Student: Before any edits, what are we looking at? I have two sequences.
Target, an MFS transporter from Alphaproteobacteria (perhaps only one domain of it): MARILLTEDDEAVRSFVKRALELDGHTVCASEDGGAALETLVRERGSFDLLLSDIKMPVMDGIALALATARDWPSLPILLMTGFADQRERANGLDELVHDVITKPFSLADIRQAVRDAIHGVVREQRRLSA
Binder, the starting design of 90 residues: SMREDIRRLLKRLLPEMSDEFIEEFIRRLERRLEEDGVDDDDDDDEEFRRIFVEVMEKVLRKYVPEWSKEDVKDYANYMAWAYKYVKRNQ

This is the structural model for those sequences.
Amino acid sequence: MARILLTEDDEAVRSFVKRALELDGHTVCASEDGGAALETLVRERGSFDLLLSDIKMPVMDGIALALATARDWPSLPILLMTGFADQRERANGLDELVHDVITKPFSLADIRQAVRDAIHGVVREQRRLSA
Amino acid sequence: SMREDIRRLLKRLLPEMSDEFIEEFIRRLERRLEEDGVDDDDDDDEEFRRIFVEVMEKVLRKYVPEWSKEDVKDYANYMAWAYKYVKRNQ
């Protein structure tokens, strides 16, 4: 069982992901934007096992949230979600900062596995060096 | 076509669902859209999503009656979101 901070501004995606992770027995604390997520991180002193955040969000985007999180809680794994190629390009320079960047839409199985890998520190070799 | 896009999406996102589920969903969705004069373009996003969710909820309740009402609602809303998201990027 893990404590996950989920940050996602779309209610449909947020509810789906929260439920998916609860099926694996995780406790999910959900926020609608990066500012609320950061306030939660400060209040809880970073006491989470994973930050799972969308990149494109109002107020504070997920890249800014990831930078702040890595600065203050460097041991907290970070998993980002993205929908578009341009959002993924913005995350490309963050390989040392985040565990993974996953592409929406994803299946229930995909998000559950990605979260499990991030929490357990599964090393992802360079995202499958050339195929 | 909307049919092919939905088949591809549901097989990717809900691989545990049968072909019968997918085809019944498509058939019911097409009927409802035609009856209401709604299509899947950007001008009708809110109405399209509402119809998509209503149809998906109905079909999910039939094929997976053991799911709670909340699970059915969550899946239906996510699938509607996912369809529009993928459609927007074609």

Tutor: The binder is a small helical protein that meets the target with helices 1 and 4. On helix 1, the binder's Arg12 forms a salt bridge with the target's Asp110, and Leu13 rests on the target's Pro105, Phe106 and Ser107. Helix 4 supplies the rest. Asp71 pairs with the target's Arg19, Asp74 touches Ser15, and Tyr75 lies against Phe16. Tyr78 contacts Val13 and Phe16 and hydrogen-bonds to the backbone of Phe106. Trp81 covers Val13, Lys104 and Pro105, Ala82 and Val86 also meet Pro105, and Tyr85 sits on Gly83. Keep in mind that the structures are predicted and the binding outcomes are computed from them; nothing here was measured.

Student: The first trial makes three edits: Ile51 to Val in helix 3, Trp67 to Tyr in a loop, and Glu70 to Asp at the start of helix 4. How does it fare?

Tutor: It is predicted to bind more tightly than the starting design, so all three edits carry forward into the working design. The contacts explain little. Positions 51 and 67 have no steady target contact before or after, while Asp70 now just grazes the target's Arg19. Opposite charges may help there, but the edits came together and none can be credited alone.

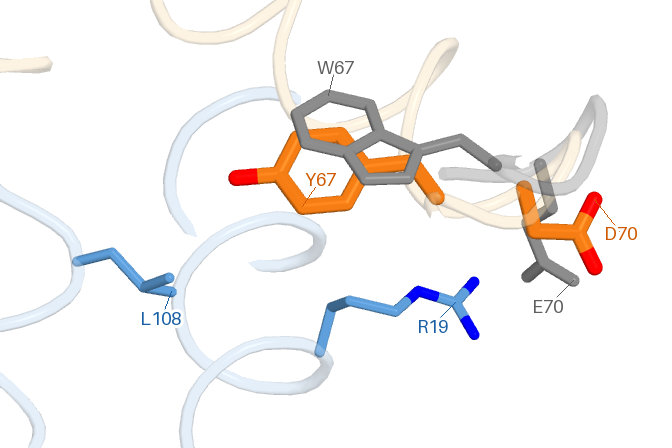
Glu70 to Asp and Trp67 to Tyr, with the old side chains in gray, the new ones in orange and the target's Arg19 and Leu108 in blue. Throughout, dashed lines are the polar contacts of just the one model drawn; the description keeps to bonds found in a majority of the models.

Student: The next trial changes Leu13 to Gln, Asp70 to Gln and Tyr85 to Gln.

Tutor: Predicted binding is much weaker, and the working design stands. Gln13 still touches the target's Pro105 and Phe106 and even adds hydrogen bonds to the backbone of Pro105 and Ser107. Gln85, however, keeps only a faint touch on Phe84, where Tyr85 had contacted Gly83 and hydrogen-bonded to the backbone of Phe84. Contacts from Arg12, Asp74 and Val86 disappear too. Perhaps polar Gln suits these spots less well than Leu and Tyr, but the three edits can't be separated.

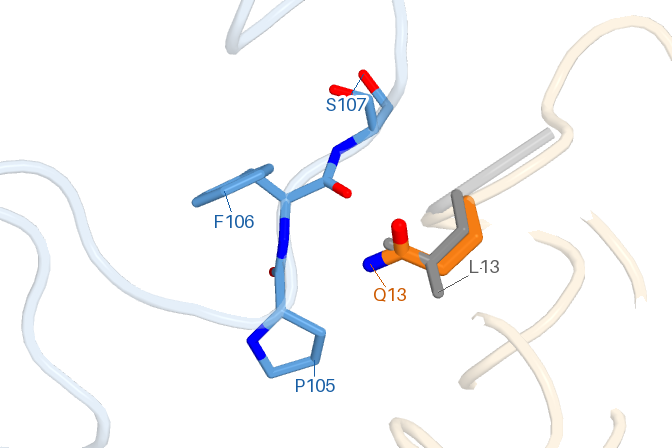
Leu13 to Gln beside the target's Pro105, Phe106 and Ser107.

Student: Now three edits along helix 4: Asp71 to Gly, Asp74 to Asn and Tyr78 to Asn.

Tutor: This is expected to hurt binding badly, so none is kept. In the working design, Asp71 and Asp74 both form salt bridges with the target's Arg19, and Tyr78 holds Val13, Phe16 and the backbone of Phe106. The prediction doesn't settle on a docking for the variant, so its new contacts can't be read. One inference is that losing two negative charges and an aromatic ring together leaves too little to hold on with.

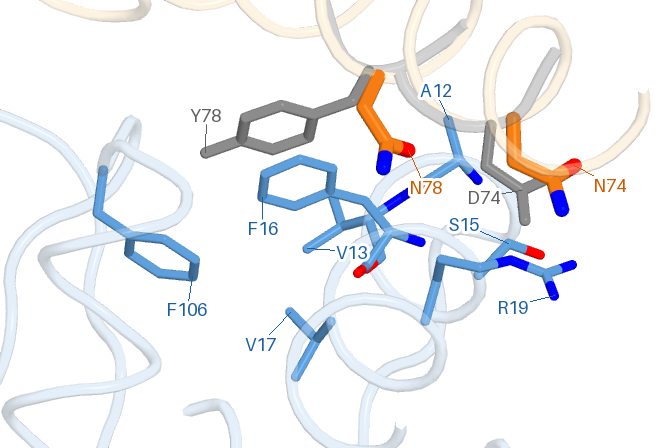
Tyr78 to Asn and Asp74 to Asn, laid onto the earlier design's pose, near the target's Val13, Ser15, Phe16, Arg19 and Phe106.

Student: Another trial pairs Leu13 to Lys with Arg49 to Ala, in helix 3.

Tutor: The pair is predicted to weaken binding greatly, and the working design is unchanged. Leu13 sits against the target's Pro105 and Phe106, whereas Arg49 only brushes Ala12. No reliable pose comes out for the variant. A charged Lys is probably a poor match for that greasy patch, though the loss of Arg49 could contribute.

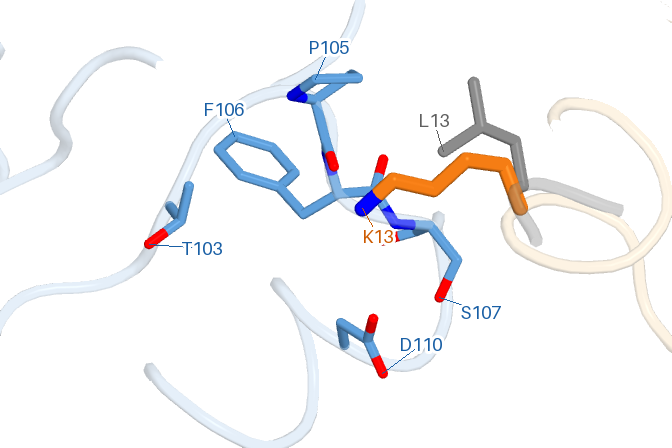
Leu13 to Lys, laid onto the earlier design's pose, near the target's Pro105, Phe106, Ser107 and Asp110.

Student: What about Tyr78 to Gly with Asn89 to Met, near the end of helix 4?

Tutor: Predicted binding is much weaker, and neither edit is adopted. Asn89 has no steady target contact in the working design, so suspicion falls on position 78. Gly has no side chain to replace Tyr78's contacts with the target's Val13, Phe16 and Phe106. That remains an inference, because the variant's docking is uncertain.

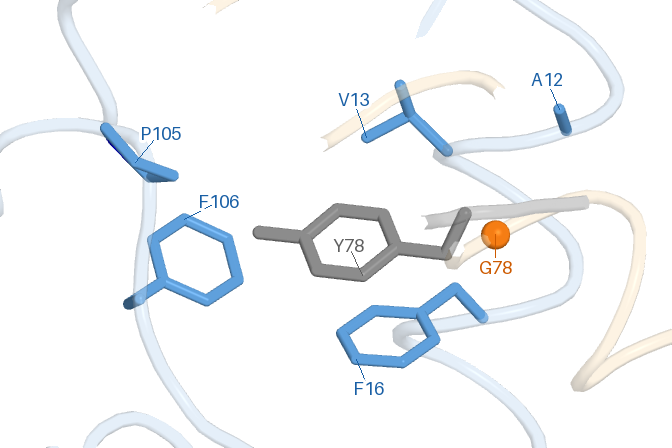
Tyr78 to Gly near the target's Val13, Phe16, Pro105 and Phe106.

Student: The following trial has Tyr75 to His, Tyr78 to Phe and Val86 to Ala.

Tutor: It is predicted to bind far more weakly, so the working design stays. Tyr75 had covered the target's Phe16 and Leu108, and Val86 had touched Pro105. Phe78 keeps an aromatic ring but lacks the hydroxyl that lets Tyr78 hydrogen-bond to the backbone of Phe106. That loss may matter, yet with three edits and no trustworthy pose, its share is unknown.

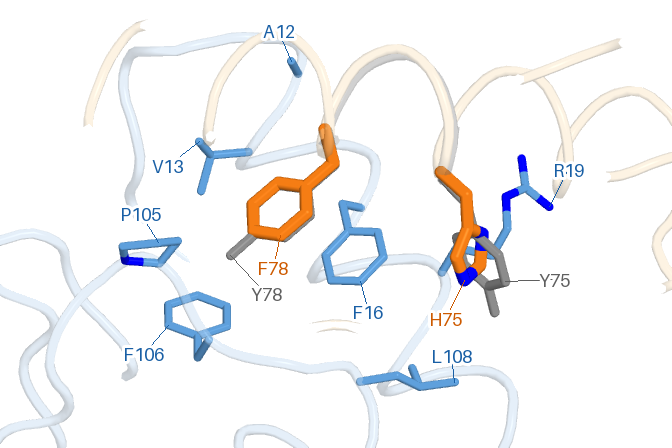
Tyr78 to Phe and Tyr75 to His near the target's Val13, Phe16, Phe106 and Leu108.

Student: Here Leu13 to Gln returns, now with Tyr75 to Gln and Val86 to Ile.

Tutor: Again the prediction is much weaker binding, and nothing carries over. Gln13 gains hydrogen bonds to the backbone of the target's Pro105 and Ser107 but loses Phe106. Gln75 only skims Phe16 and no longer reaches Leu108, while Ile86 still meets Pro105. The likeliest weakness is polar Gln replacing greasy or aromatic side chains, at one position or both.

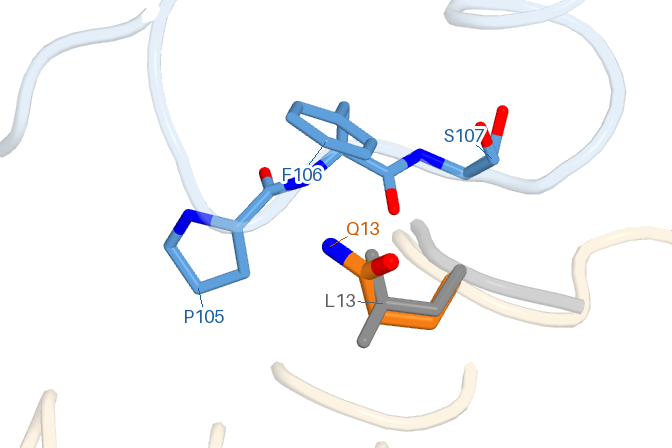
Leu13 to Gln, in its second combination, beside the target's Pro105, Phe106 and Ser107.

Student: Next, Tyr75 to Ile and Asn77 to Trp.

Tutor: This trial is expected to hurt binding severely; both edits are dropped. Trp77 gains contact with the target's Glu11 and Ala12, where Asn77 had only grazed Ala12. Meanwhile, Ile75 barely reaches Phe16 and loses Leu108. Ile is greasy but not aromatic, so the missing ring may be the problem, although the bulky Trp77 could also disturb the fit.

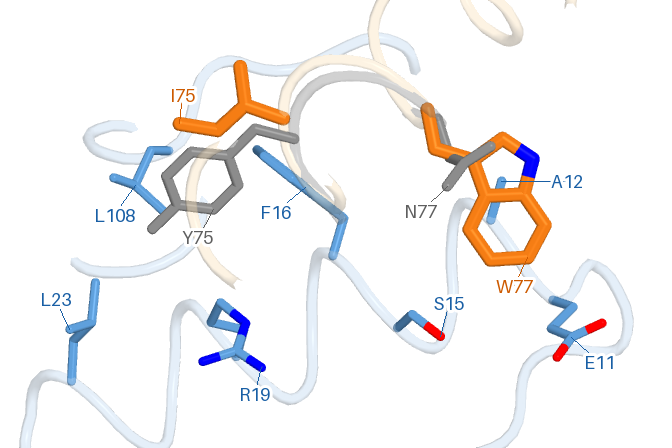
Tyr75 to Ile and Asn77 to Trp near the target's Glu11, Ala12, Phe16 and Leu108.

Student: Then comes Trp81 to Met together with Asn89 to Ile.

Tutor: Predicted binding drops a long way, leaving the working design as it was. Trp81 hydrogen-bonds to the target's Asp10 and lies over Val13, Lys104 and Pro105; Asn89 has no steady contact. Met is greasy but has neither the broad ring nor a group to hydrogen-bond with Asp10. That probably accounts for much of the loss, but the variant has no dependable pose to confirm it.

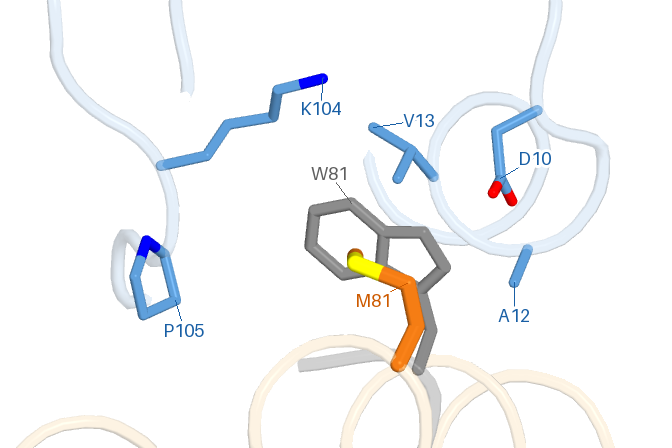
Trp81 to Met near the target's Asp10, Val13, Lys104 and Pro105.

Student: Trp81 changes again, this time to Ile, alongside Leu13 to Tyr.

Tutor: The combination is predicted to weaken binding sharply, and it isn't kept. Both helix 1 and helix 4 lose an established contact residue, and the new docking is unclear. Tyr13 may be too large for the place Leu13 fills, and Ile81 lacks Trp's ring, but the trial can't tell these apart.

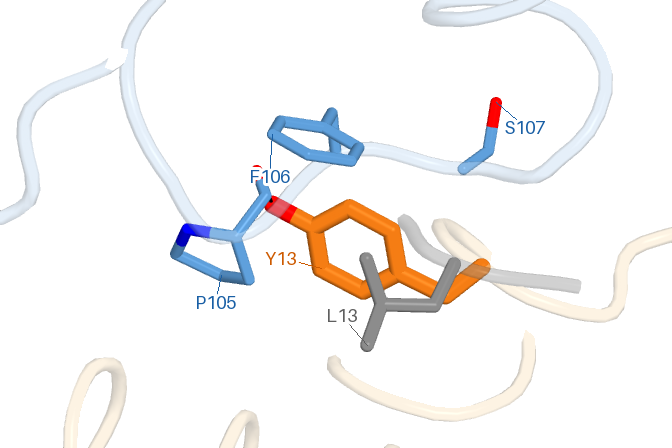
Leu13 to Tyr near the target's Pro105, Phe106 and Ser107.

Student: The next edits are Tyr78 to Gln, Val86 to Ala and Asn89 to Leu.

Tutor: Much weaker predicted binding once more, so the working design holds. Gln78 is polar and has no ring to lay against the target's Val13 and Phe16, and Ala86 is smaller than the Val that touched Pro105. Either could contribute. The model gives no clear view of the new interface.

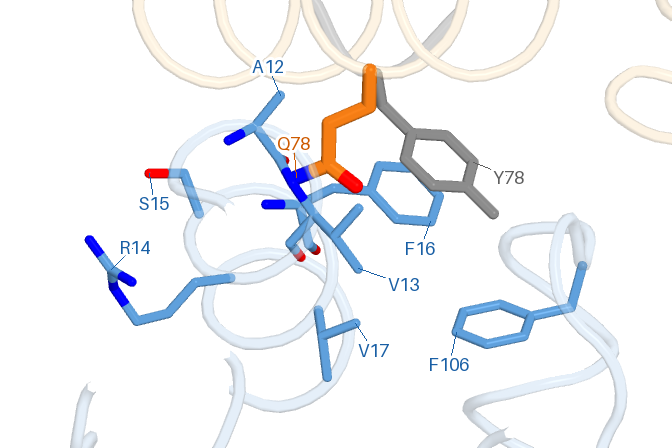
Tyr78 to Gln, laid onto the earlier design's pose, near the target's Val13, Phe16 and Phe106.

Student: And Arg12 to Lys with Tyr78 to Glu?

Tutor: Binding is predicted to be far weaker, and both edits are set aside. Arg12 now hydrogen-bonds to the backbone of the target's Pro105, a contact that Lys may not reproduce. Glu78 puts a negative charge where an aromatic ring had met Val13 and Phe16, which seems the harsher change. The variant's pose is too uncertain to settle it.

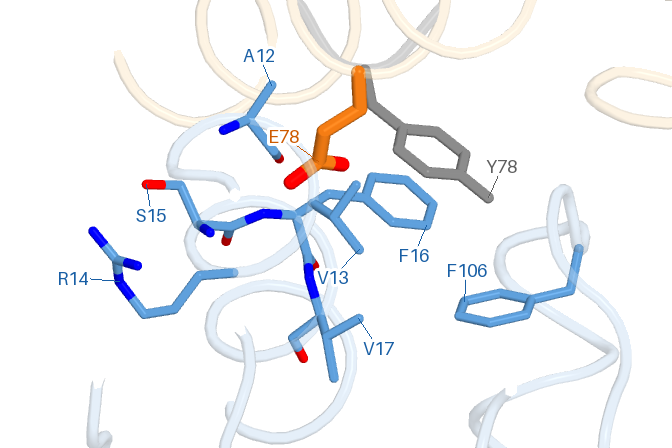
Tyr78 to Glu, laid onto the earlier design's pose, near the target's Val13, Phe16 and Phe106.

Student: This trial takes Leu13 to Gly, Asp45 to Ser in helix 3, and Tyr85 to Thr.

Tutor: It is expected to hurt binding badly, and the working design doesn't change. Asp45 has no steady target contact. Gly13 has no side chain for the target's Pro105 and Phe106, and Thr85 is much smaller than the Tyr that met Gly83 and the backbone of Phe84. Lost size at both positions is a reasonable guess, without a confident docking to check it.

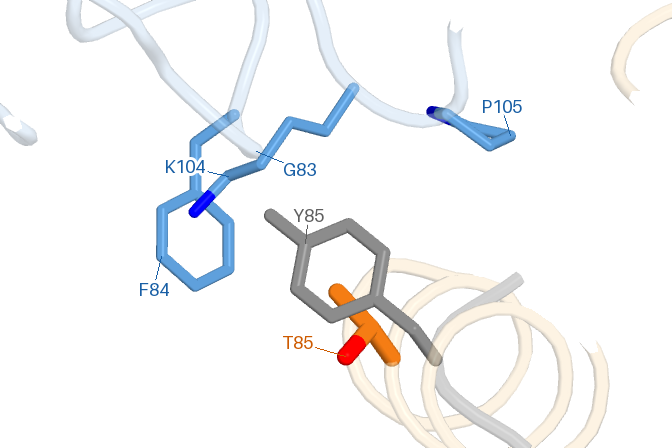
Tyr85 to Thr near the target's Gly83, Phe84, Lys104 and Pro105.

Student: Leu13 to Ala is next, with Asn89 to Phe.

Tutor: The predicted loss is large, so neither edit stays. Here the pose can be read. Ala13 only grazes the target's Phe106, Ser107 and Leu108, and Trp81 loses Pro105. Phe89 gains contact with Phe84, yet that doesn't make up the difference. Ala is probably too short to fill Leu13's place.

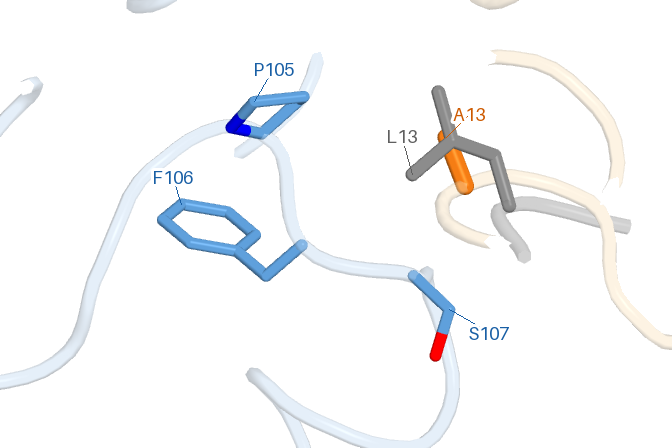
Leu13 to Ala near the target's Pro105, Phe106 and Ser107.

Student: Now Asp71 to Phe and Lys84 to Arg, both in helix 4.

Tutor: Predicted binding is stronger, and both edits join the working design. Asp71's salt bridge with the target's Arg19 is gone, but Phe71 touches Arg19 and also reaches Phe16, Leu23 and Leu108. A large greasy ring likely suits that mostly greasy pocket better than a small charge. Position 84 has no steady contact either way, so the contacts point to Phe71, though no trial isolates it.

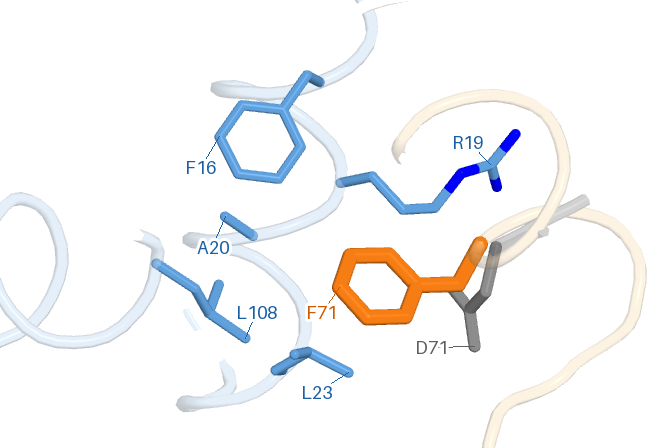
Asp71 to Phe near the target's Phe16, Arg19, Leu23 and Leu108.

Student: From there, Arg12 to Glu, Phe71 to Glu and Tyr85 to Lys.

Tutor: This is predicted to bind more weakly, by a plain margin, so Arg12, Phe71 and Tyr85 remain. Glu71 keeps Arg19 but gives up the target's Phe16, Leu23 and Leu108. Glu12 loses the hydrogen bond to the backbone of Pro105, and Lys85 has no steady contact. Swapping a greasy ring for a charge at 71 may cost the most, but that is unproven.

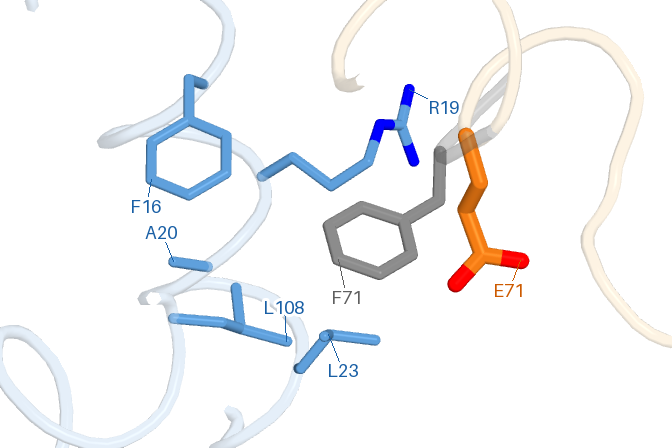
Phe71 to Glu near the target's Phe16, Arg19, Leu23 and Leu108.

Student: What do three Lys edits do: Asp36 in helix 2, and Arg50 and Glu57 in helix 3?

Tutor: Predicted binding is about the same, and the working design is retained. None of the three positions has a steady target contact before or after, which fits the flat result even though two charges are reversed. Asn89 picks up contact with the target's Phe84, without visible benefit.

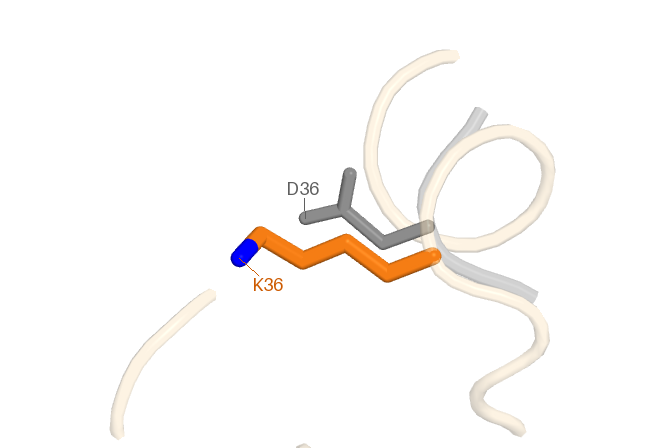
Asp36 to Lys, with no target residue close enough to be drawn.

Student: Next are Arg12 to Ala, Leu13 to Ala and Phe71 to Tyr.

Tutor: Predicted binding is much weaker, and all three are rejected. Ala12 and Ala13 make only faint contacts, and the hydrogen bond to the backbone of the target's Pro105 is lost. Tyr71 still meets Arg19 and Leu23 but not Phe16 or Leu108. The two short side chains on helix 1 may explain much of it; Tyr71 can't be judged alone.

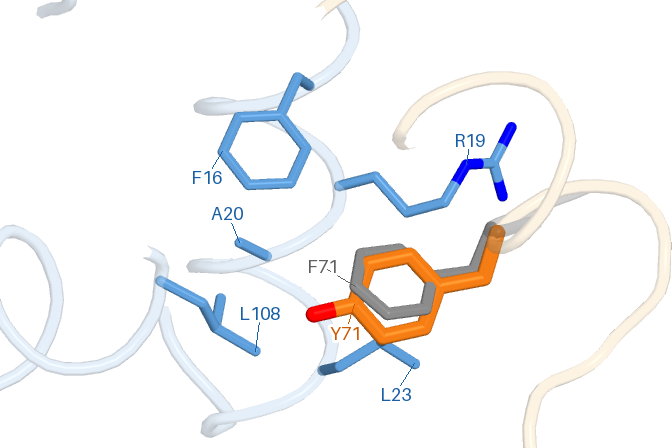
Phe71 to Tyr near the target's Phe16, Arg19, Leu23 and Leu108.

Student: And Asp74 to Ser with Tyr75 to Phe?

Tutor: It is predicted to bind about equally well, so the working design stays in place. Ser74 replaces the salt bridge to the target's Arg19 with hydrogen bonds to Ser15 and Arg19. Phe75 keeps the contacts with Phe16 and Leu108. Apparently the ring matters at 75 more than the hydroxyl does.

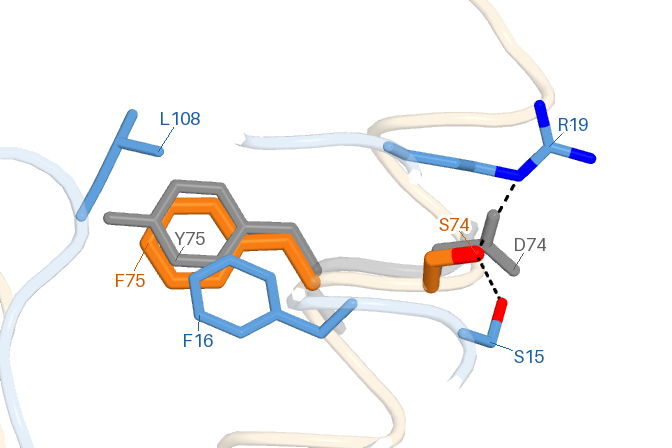
Asp74 to Ser and Tyr75 to Phe near the target's Ser15, Phe16, Arg19 and Leu108.

Student: So which design comes out on top?

Tutor: The working design from the trial that brought in Phe71 and Arg84. It also carries Val51, Tyr67 and Asp70, and its predicted binding is far stronger than the starting design's.
Final design: SMREDIRRLLKRLLPEMSDEFIEEFIRRLERRLEEDGVDDDDDDDEEFRRVFVEVMEKVLRKYVPEYSKDFVKDYANYMAWAYRYVKRNQ

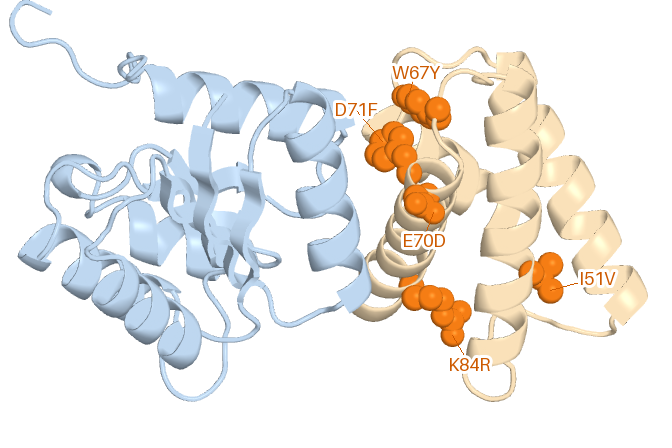
The whole final complex, with the target in pale blue, the binder in pale orange and the side chains that differ from the start as orange spheres.

Student: What does this target want from a binder?

Tutor: The predictions favor a greasy, largely aromatic face on helix 4, supported by helix 1. Position 13 wants Leu: Gln, Lys, Tyr, Gly and Ala all appear in much weaker combinations. Beside it, Arg12 is worth keeping, though its replacements never came alone. Position 71 favors Phe, which reaches the target's Phe16, Leu23 and Leu108. Position 75 wants an aromatic ring, Tyr or Phe, while 78 favors Tyr itself, which adds a hydrogen bond to its ring contacts. Trp81 and Tyr85 also look best left alone, and Val86 is less certain. Near the target's Arg19, Asp or Ser serves at 74. What to avoid is small, polar or charged replacements at the greasy positions, even when they gain a hydrogen bond. Most of these edits came in groups, so each position's share remains an inference. Away from the interface, at 36, 50 and 57, the predictions tolerate a change of charge but gain nothing from it.